# Fitting a minibinder to an ABM domain protein

A methionine juts from a helix of the target, with lysines nearby and a proline-bearing loop just beyond. The target is an ABM domain-containing protein from Alphaproteobacteria, and its partner here is a 64-residue minibinder. All structures and binding outcomes are computational estimates, and none has been measured.

Target sequence: MTVARHYVMHAKDADGAALDNALRAIADAVRPLPGCEGVEMLRDLANERRFIFIERWTDVDAHKAAGALLDKSVIKAMMAALDGPPEGAYLDYLLR

Starting binder: MLTREEKIERVKRKIESIKRRLRSWIRFKASIPNKNKSYDITATVIANTIKELKEAKEELARLQ

In silico complex, binder last:
Amino acid sequence: MTVARHYVMHAKDADGAALDNALRAIADAVRPLPGCEGVEMLRDLANERRFIFIERWTDVDAHKAAGALLDKSVIKAMMAALDGPPEGAYLDYLLR
Amino acid sequence: MLTREEKIERVKRKIESIKRRLRSWIRFKASIPNKNKSYDITATVIANTIKELKEAKEELARLQ
Repeated sequence: MTVARHYVMHAKDADGAALDNALRAIADAVRPLPGCEGVEMLRDLANERRFIFIERWTDVDAHKAAGALLDKSVIKAMMAALDGPPEGAYLDYLLR
Repeated sequence: MLTREEKIERVKRKIESIKRRLRSWIRFKASIPNKNKSYDITATVIANTIKELKEAKEELARLQ
């Protein structure tokens, strides 16, 4: 059953451009990985520095396995753009 | 164009923002297992944030 890996992130820069670019690079790297069913990237309409990044996976193990396949440079670029640590969770889809 | 006083206030706000980020990253690193890929990356973020803080304090000193 599909699980969501859900992240809340805040951009260090007021316009969010560096985080936006870094998240797009992560989405491109994640999308083809085994078990990935897609990604969504959203920006809070009331706070342009607040981003939601959602990855859909066949299960939690697929997401954990994918972490070993991601290049450190892509993760480093994302973390360098953050105003603080990302907040992540695994979520079930109760209604789609 | 910003006045000298406006530039000082902007840099003071930047310093407080950097301090808050630094505290958040230090807490986050303490929660990460050593073997996690994020541990070393977070350590690098902390070191760079300390450098940013030093540079902002130097900027403030030049304005005062």

The binder's first helix brings R20, R21, W25 and F28 to the target's loop around D83 and P85, with W25 also reaching that methionine, M79. Its second helix lays I41 and V45 against the target's helix and pairs E52 with the target's K12. Between the helices, the binder's K37 meets the target near G67.

Every substitution is made in the binder, on the running best, which begins as the starting design.

## Round 1

Is predicted binding tighter or looser after K to E at position 37 and T to V at position 44? Neither, really, so the running best stays. K37 hydrogen-bonds to the backbone of the target's G67 and L70, whereas E37 bonds to that of A68. Position 44 goes from grazing the target to no steady contact. The binder's loop seems to tolerate a charge reversal.

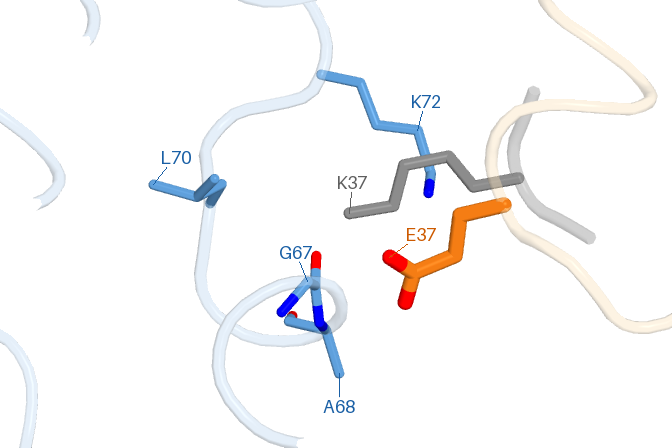
K to E at position 37 near the target's G67, A68, L70 and K72, with the old side chain gray, the new one orange and target residues blue. These views use one predicted model apiece and draw its polar contacts as dashes; only those that persist from model to model count as bonds in the text.

## Round 2

Do R to N at position 20, R to H at position 21 and K to R at position 37 hurt or help? They hurt predicted binding. Both original arginines form salt bridges with the target's D83. N20 loses contact, H21 offers a hydrogen bond instead, and the binder's E52 loses its bridge too. R37 still bonds to target backbone, so the lost charge pairs are the likelier cause.

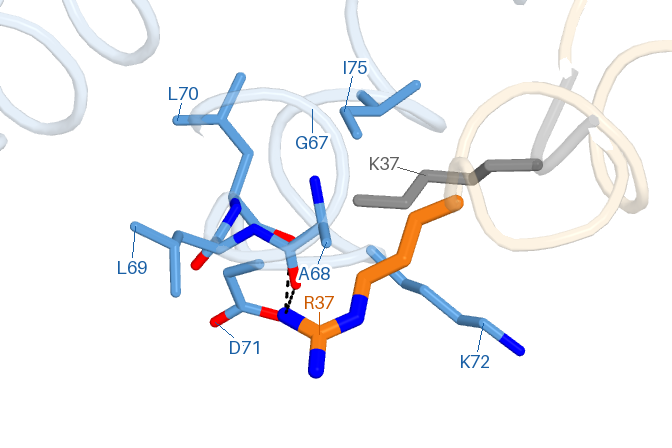
K to R at position 37 beside the target's G67 to K72 and I75.

## Round 3

Would a variant with R to I at position 20, S to I at position 24 and T to N at position 42 bind better or worse? Far worse, by prediction. No reliable complex emerges, so the new contacts are unknown. Isoleucine cannot replace R20's salt bridge with the target's D83, and may crowd its P85 from position 24.

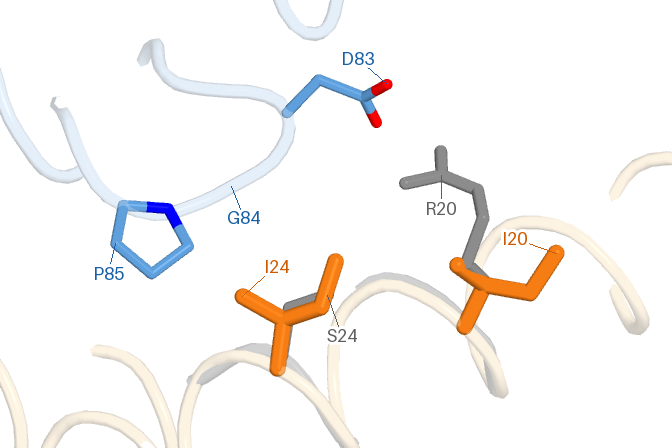
S to I at position 24 and R to I at position 20, overlaid on the earlier pose near the target's D83, G84 and P85.

## Round 4

Do S to G at position 24, V to I at position 45 and N to E at position 48 bring a gain of affinity? Yes, predicted affinity improves, and this becomes the running best. V45 touches the target's M79, while the larger I45 also reaches K76 and A80. E48 adds a salt bridge with K76 where asparagine had no steady partner. G24, like serine, only brushes the target's P85, but the binder's W25 and F28 now reach P86. Any of these could contribute.

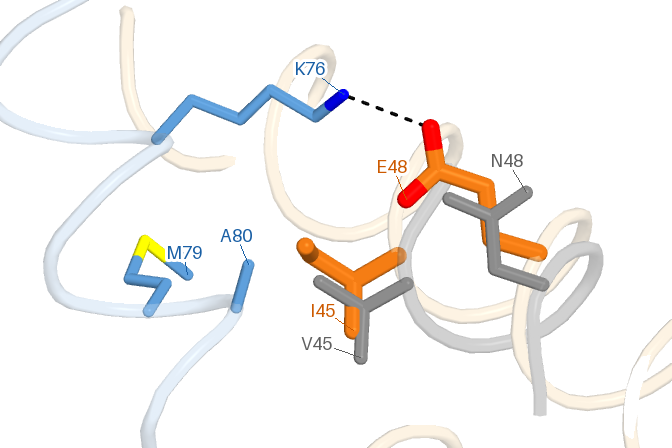
V to I at position 45 and N to E at position 48 with the target's K76, M79 and A80.

## Round 5

Would you keep W to S at position 25, T to E at position 44 and E to D at position 48? Drop them; predicted binding suffers badly, leaving no dependable pose. W25 spans the target's M79, L82 and G84 to P86, a surface serine is too small to cover. The shorter D48 may also struggle to reach the target's K76.

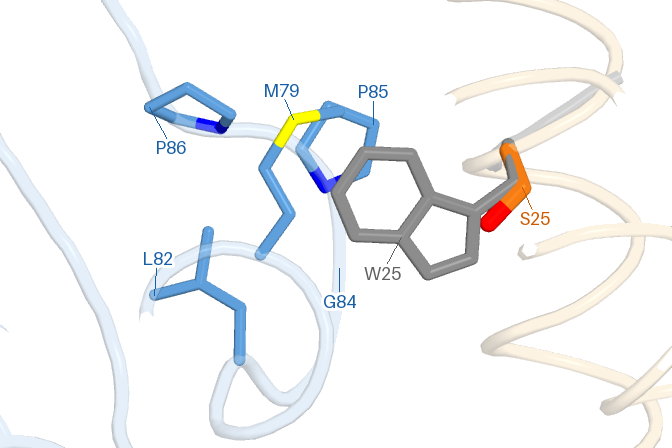
W to S at position 25, overlaid on the earlier pose by the target's M79, L82 and G84 to P86.

## Round 6

What do R to Y at position 20 and I to F at position 45 do to affinity? They reduce it sharply in the prediction, and the binder's placement becomes uncertain. R20 now only grazes the target's D83, so suspicion leans toward position 45, where a rigid ring may not fit among the target's K76, M79 and A80.

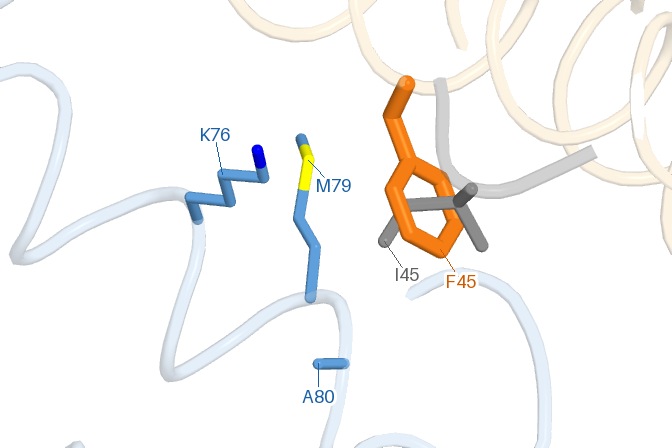
I to F at position 45 beside the target's K76, M79 and A80.

## Round 7

Tighter or looser after R to W at position 21 and F to V at position 28? Much looser, the model predicts, with no settled complex. Tryptophan removes the positive charge beside the target's D83, and valine is probably too short to replace F28's ring against the target's P85 and P86.

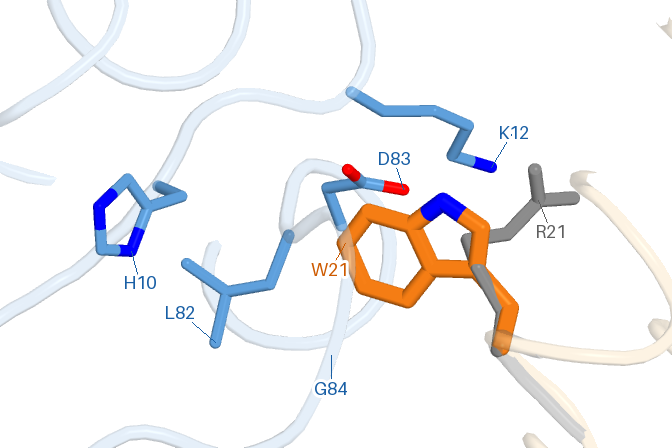
R to W at position 21, overlaid on the earlier pose near the target's H10, K12 and L82 to G84.

## Round 8

Do R to M at position 21, D to S at position 40 and T to I at position 42 hurt or help? They hurt computed binding. S40 gains a hydrogen bond to the target's K72, and I42 rests on M79. However, M21 touches G84 instead of K12 and D83, while the binder's W25 leaves L82 and its F28 leaves P85. That weakened hold on the target's loop may outweigh the gains.

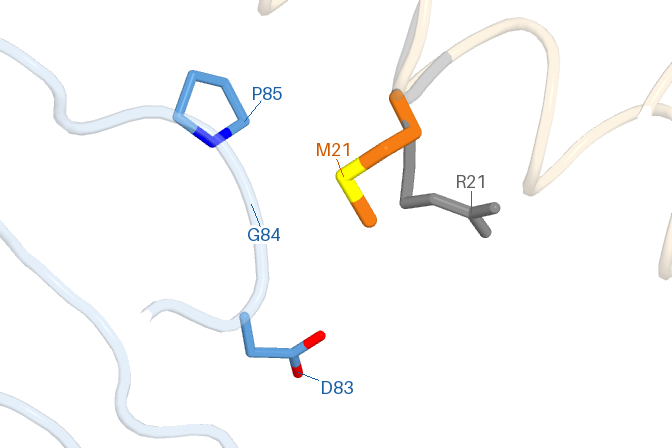
R to M at position 21 near the target's D83, G84 and P85, with the old binder overlaid on the new pose.

## Round 9

Would a variant with K to E at position 37 and S to Y at position 38 outdo the running best? No, predicted binding is about the same, and neither is carried forward. E37 again bonds to the target's A68 backbone. Y38 reaches its I75, where serine had no steady contact, but the binder's W25 and F28 slip off P86. Gains and losses may cancel.

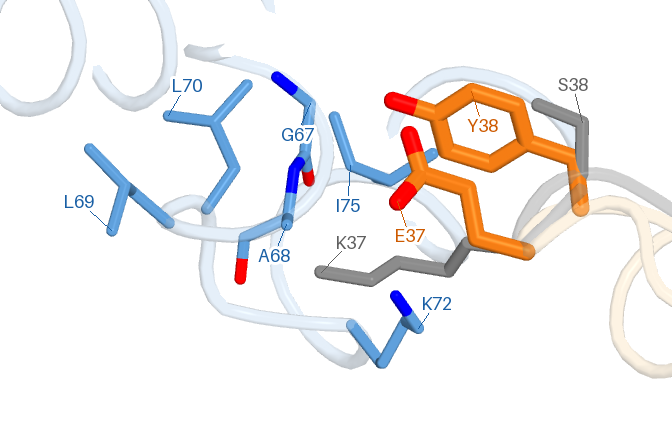
K to E at position 37 and S to Y at position 38 beside the target's G67 to L70, K72 and I75.

## Round 10

Do F to Y at position 28 and T to I at position 44 bring a gain of affinity? No, predicted affinity is essentially unchanged, and the running best stands. Y28 covers the target's P85 and P86 as phenylalanine does, consistent with aromatic rings stacking well on proline. I44 leans more firmly on the target's K76 without evident benefit.

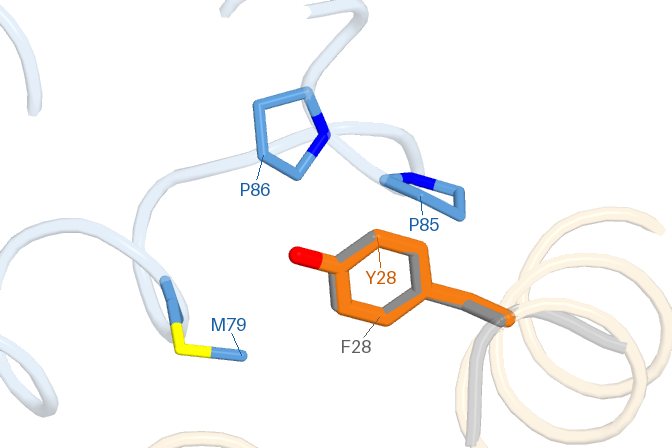
F to Y at position 28 with the target's M79, P85 and P86.

## Round 11

Would you keep G to S at position 24, F to K at position 28 and T to V at position 44? Drop them; modelled binding falls steeply and no trustworthy pose remains. S24 and V44 were tolerated together in round 1. That points toward K28, which puts a flexible, charged chain where a ring met the target's prolines.

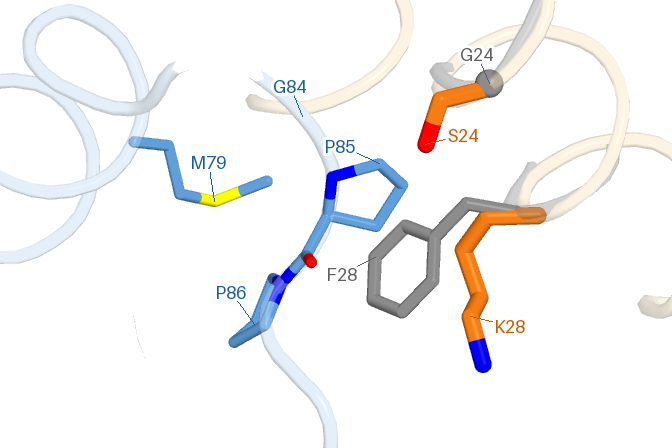
F to K at position 28 and G to S at position 24, overlaid on the earlier pose near the target's M79 and G84 to P86.

## Round 12

What do F to L at position 28 and K to L at position 37 do to affinity? They reduce it, as predicted here. L28 keeps the target's P85 but misses P86. L37 still touches the target's K72, though its side chain cannot hydrogen-bond, and the binder's I45 parts from K76. Leucine may be only a partial stand-in for the ring.

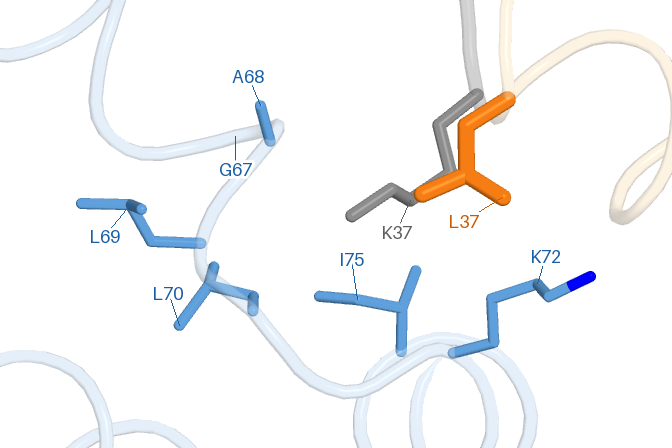
K to L at position 37 beside the target's G67 to K72 and I75.

## Round 13

Tighter or looser after G to W at position 24, F to I at position 28 and T to G at position 42? Far looser in the calculation, which finds no convincing arrangement. Tryptophan may be too bulky beside the target's P85, isoleucine lacks F28's flat face, and glycine can destabilize the binder's second helix.

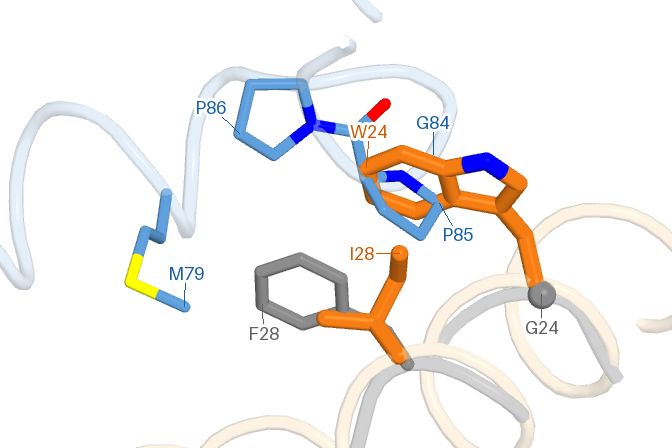
F to I at position 28 and G to W at position 24, overlaid on the earlier pose near the target's M79 and G84 to P86.

## Round 14

Do F to R at position 28, K to R at position 37 and E to L at position 52 hurt or help? They hurt predicted binding severely, and the complex is unresolved. R37 is chemically conservative. The other changes remove the ring on the target's prolines and the salt bridge with its K12, and either could be costly.

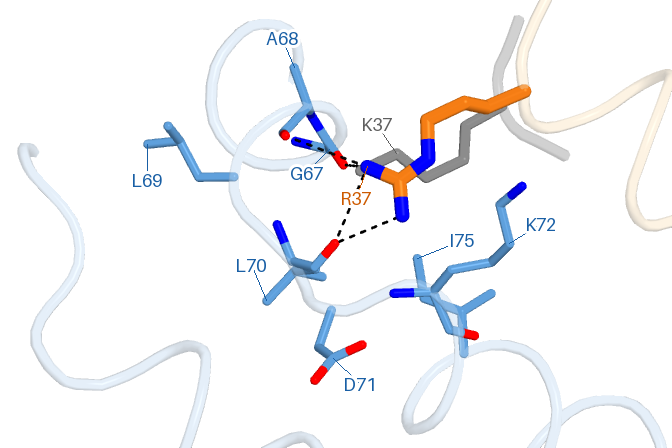
K to R at position 37 near the target's G67 to K72 and I75.

## Round 15

Would a variant with F to P at position 28, D to N at position 40 and E to L at position 52 bind better or worse? Far worse, the prediction says, without a credible pose. The ring and the bridge to the target's K12 go again, and proline may distort the binder's first helix. D40 only skims the target's K72, making it a weaker suspect.

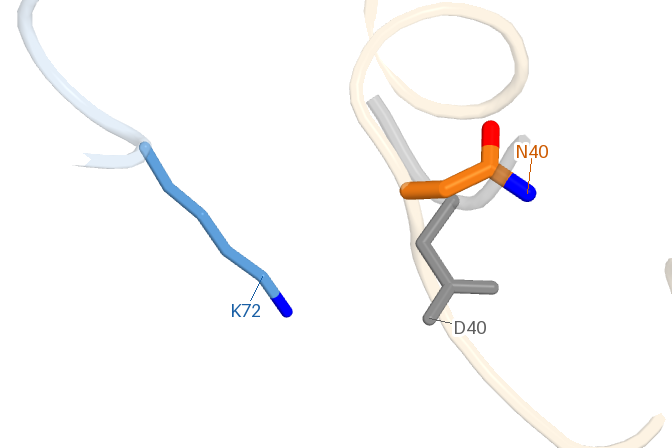
D to N at position 40, overlaid on the earlier pose beside the target's K72.

## Round 16

Do S to A at position 17, I to K at position 45 and E to L at position 48 bring a gain of affinity? No, computed affinity drops greatly and the pose is uncertain. S17 has little contact to lose. The other substitutions remove the acid paired with the target's K76 and set a positive charge beside it, plausibly replacing attraction with repulsion.

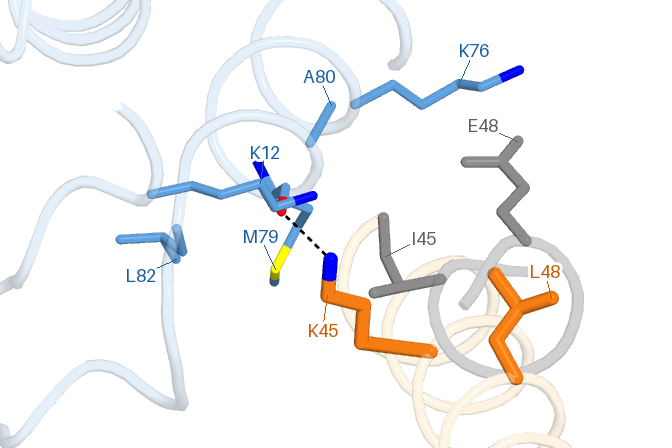
I to K at position 45 and E to L at position 48 near the target's K12, K76, M79, A80 and L82.

## Round 17

Would you keep S to Y at position 38 and T to I at position 42? Keep them; predicted binding improves, giving a new running best. Y38 lies against the target's I75 and M79, and I42 turns threonine's glancing touch on M79 into firm contact. Enclosing the methionine seems to outweigh the loss of the binder's K37 backbone bonds and F28's contact with P86. Both substitutions appeared earlier in other company without a gain, so context evidently matters.

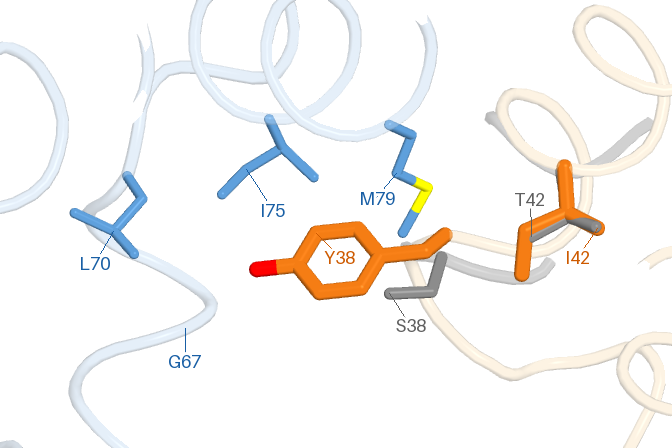
S to Y at position 38 and T to I at position 42 with the target's G67, L70, I75 and M79.

## Round 18

What do W to L at position 25, K to R at position 37 and E to L at position 48 do to affinity? They cut predicted affinity heavily, and the binder finds no dependable seat. K37 now merely rests on the target's G67. Likelier causes are losing tryptophan's broad cover from the target's M79 to P85 and the salt bridge with its K76.

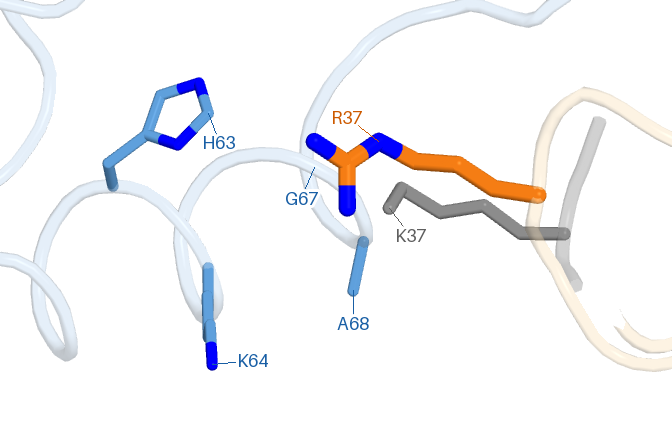
K to R at position 37, overlaid on the earlier pose near the target's H63, K64, G67 and A68.

## Round 19

Tighter or looser after R to F at position 21, K to F at position 37 and I to A at position 42? Much looser, by prediction. F21 touches the target's D83 and G84 but cannot form arginine's salt bridge. A42 scarcely reaches M79, and the binder's I45 loses K76 and A80. F37's new contacts with the target's K72 and I75 apparently do not compensate.

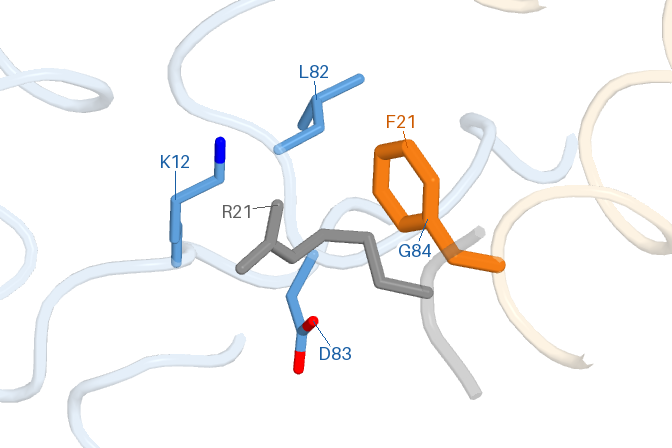
R to F at position 21 beside the target's K12 and L82 to G84.

## What this target wants

The best design comes from round 17 and carries the substitutions of round 4. It has a confidently modelled interface and is predicted to bind far better than the start.

Final binder: MLTREEKIERVKRKIESIKRRLRGWIRFKASIPNKNKYYDIIATIIAETIKELKEAKEELARLQ

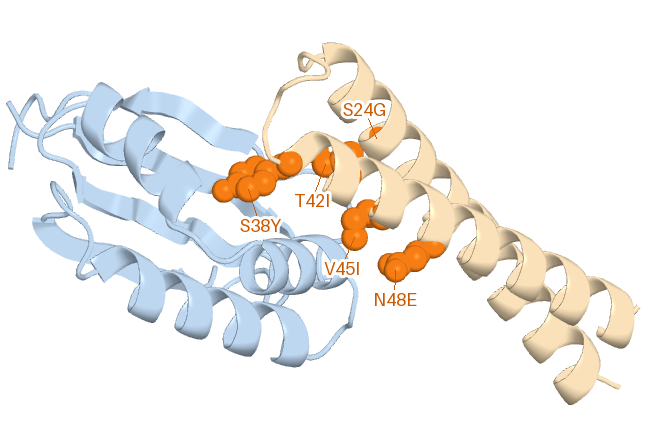
The final complex, with the target pale blue, the binder pale orange and side chains that differ from the start as orange spheres.

The predictions favor a nonpolar enclosure for the target's M79, built from the binder's W25, Y38, I42 and I45, with I41 alongside. At the target's P85, they favor phenylalanine or tyrosine at binder position 28 and a small residue at 24. Around this core they favor complementary charges: the binder's R21 for the target's D83, E48 for K76 and E52 for K12. Binder positions 37 and 44 appear more forgiving.

Since substitutions always came in groups, the cautions are inferences. The predictions argue against shrinking the binder's W25, removing the ring at 28, adding bulk at 24, placing a ring or positive charge at 45, and giving up those salt bridges.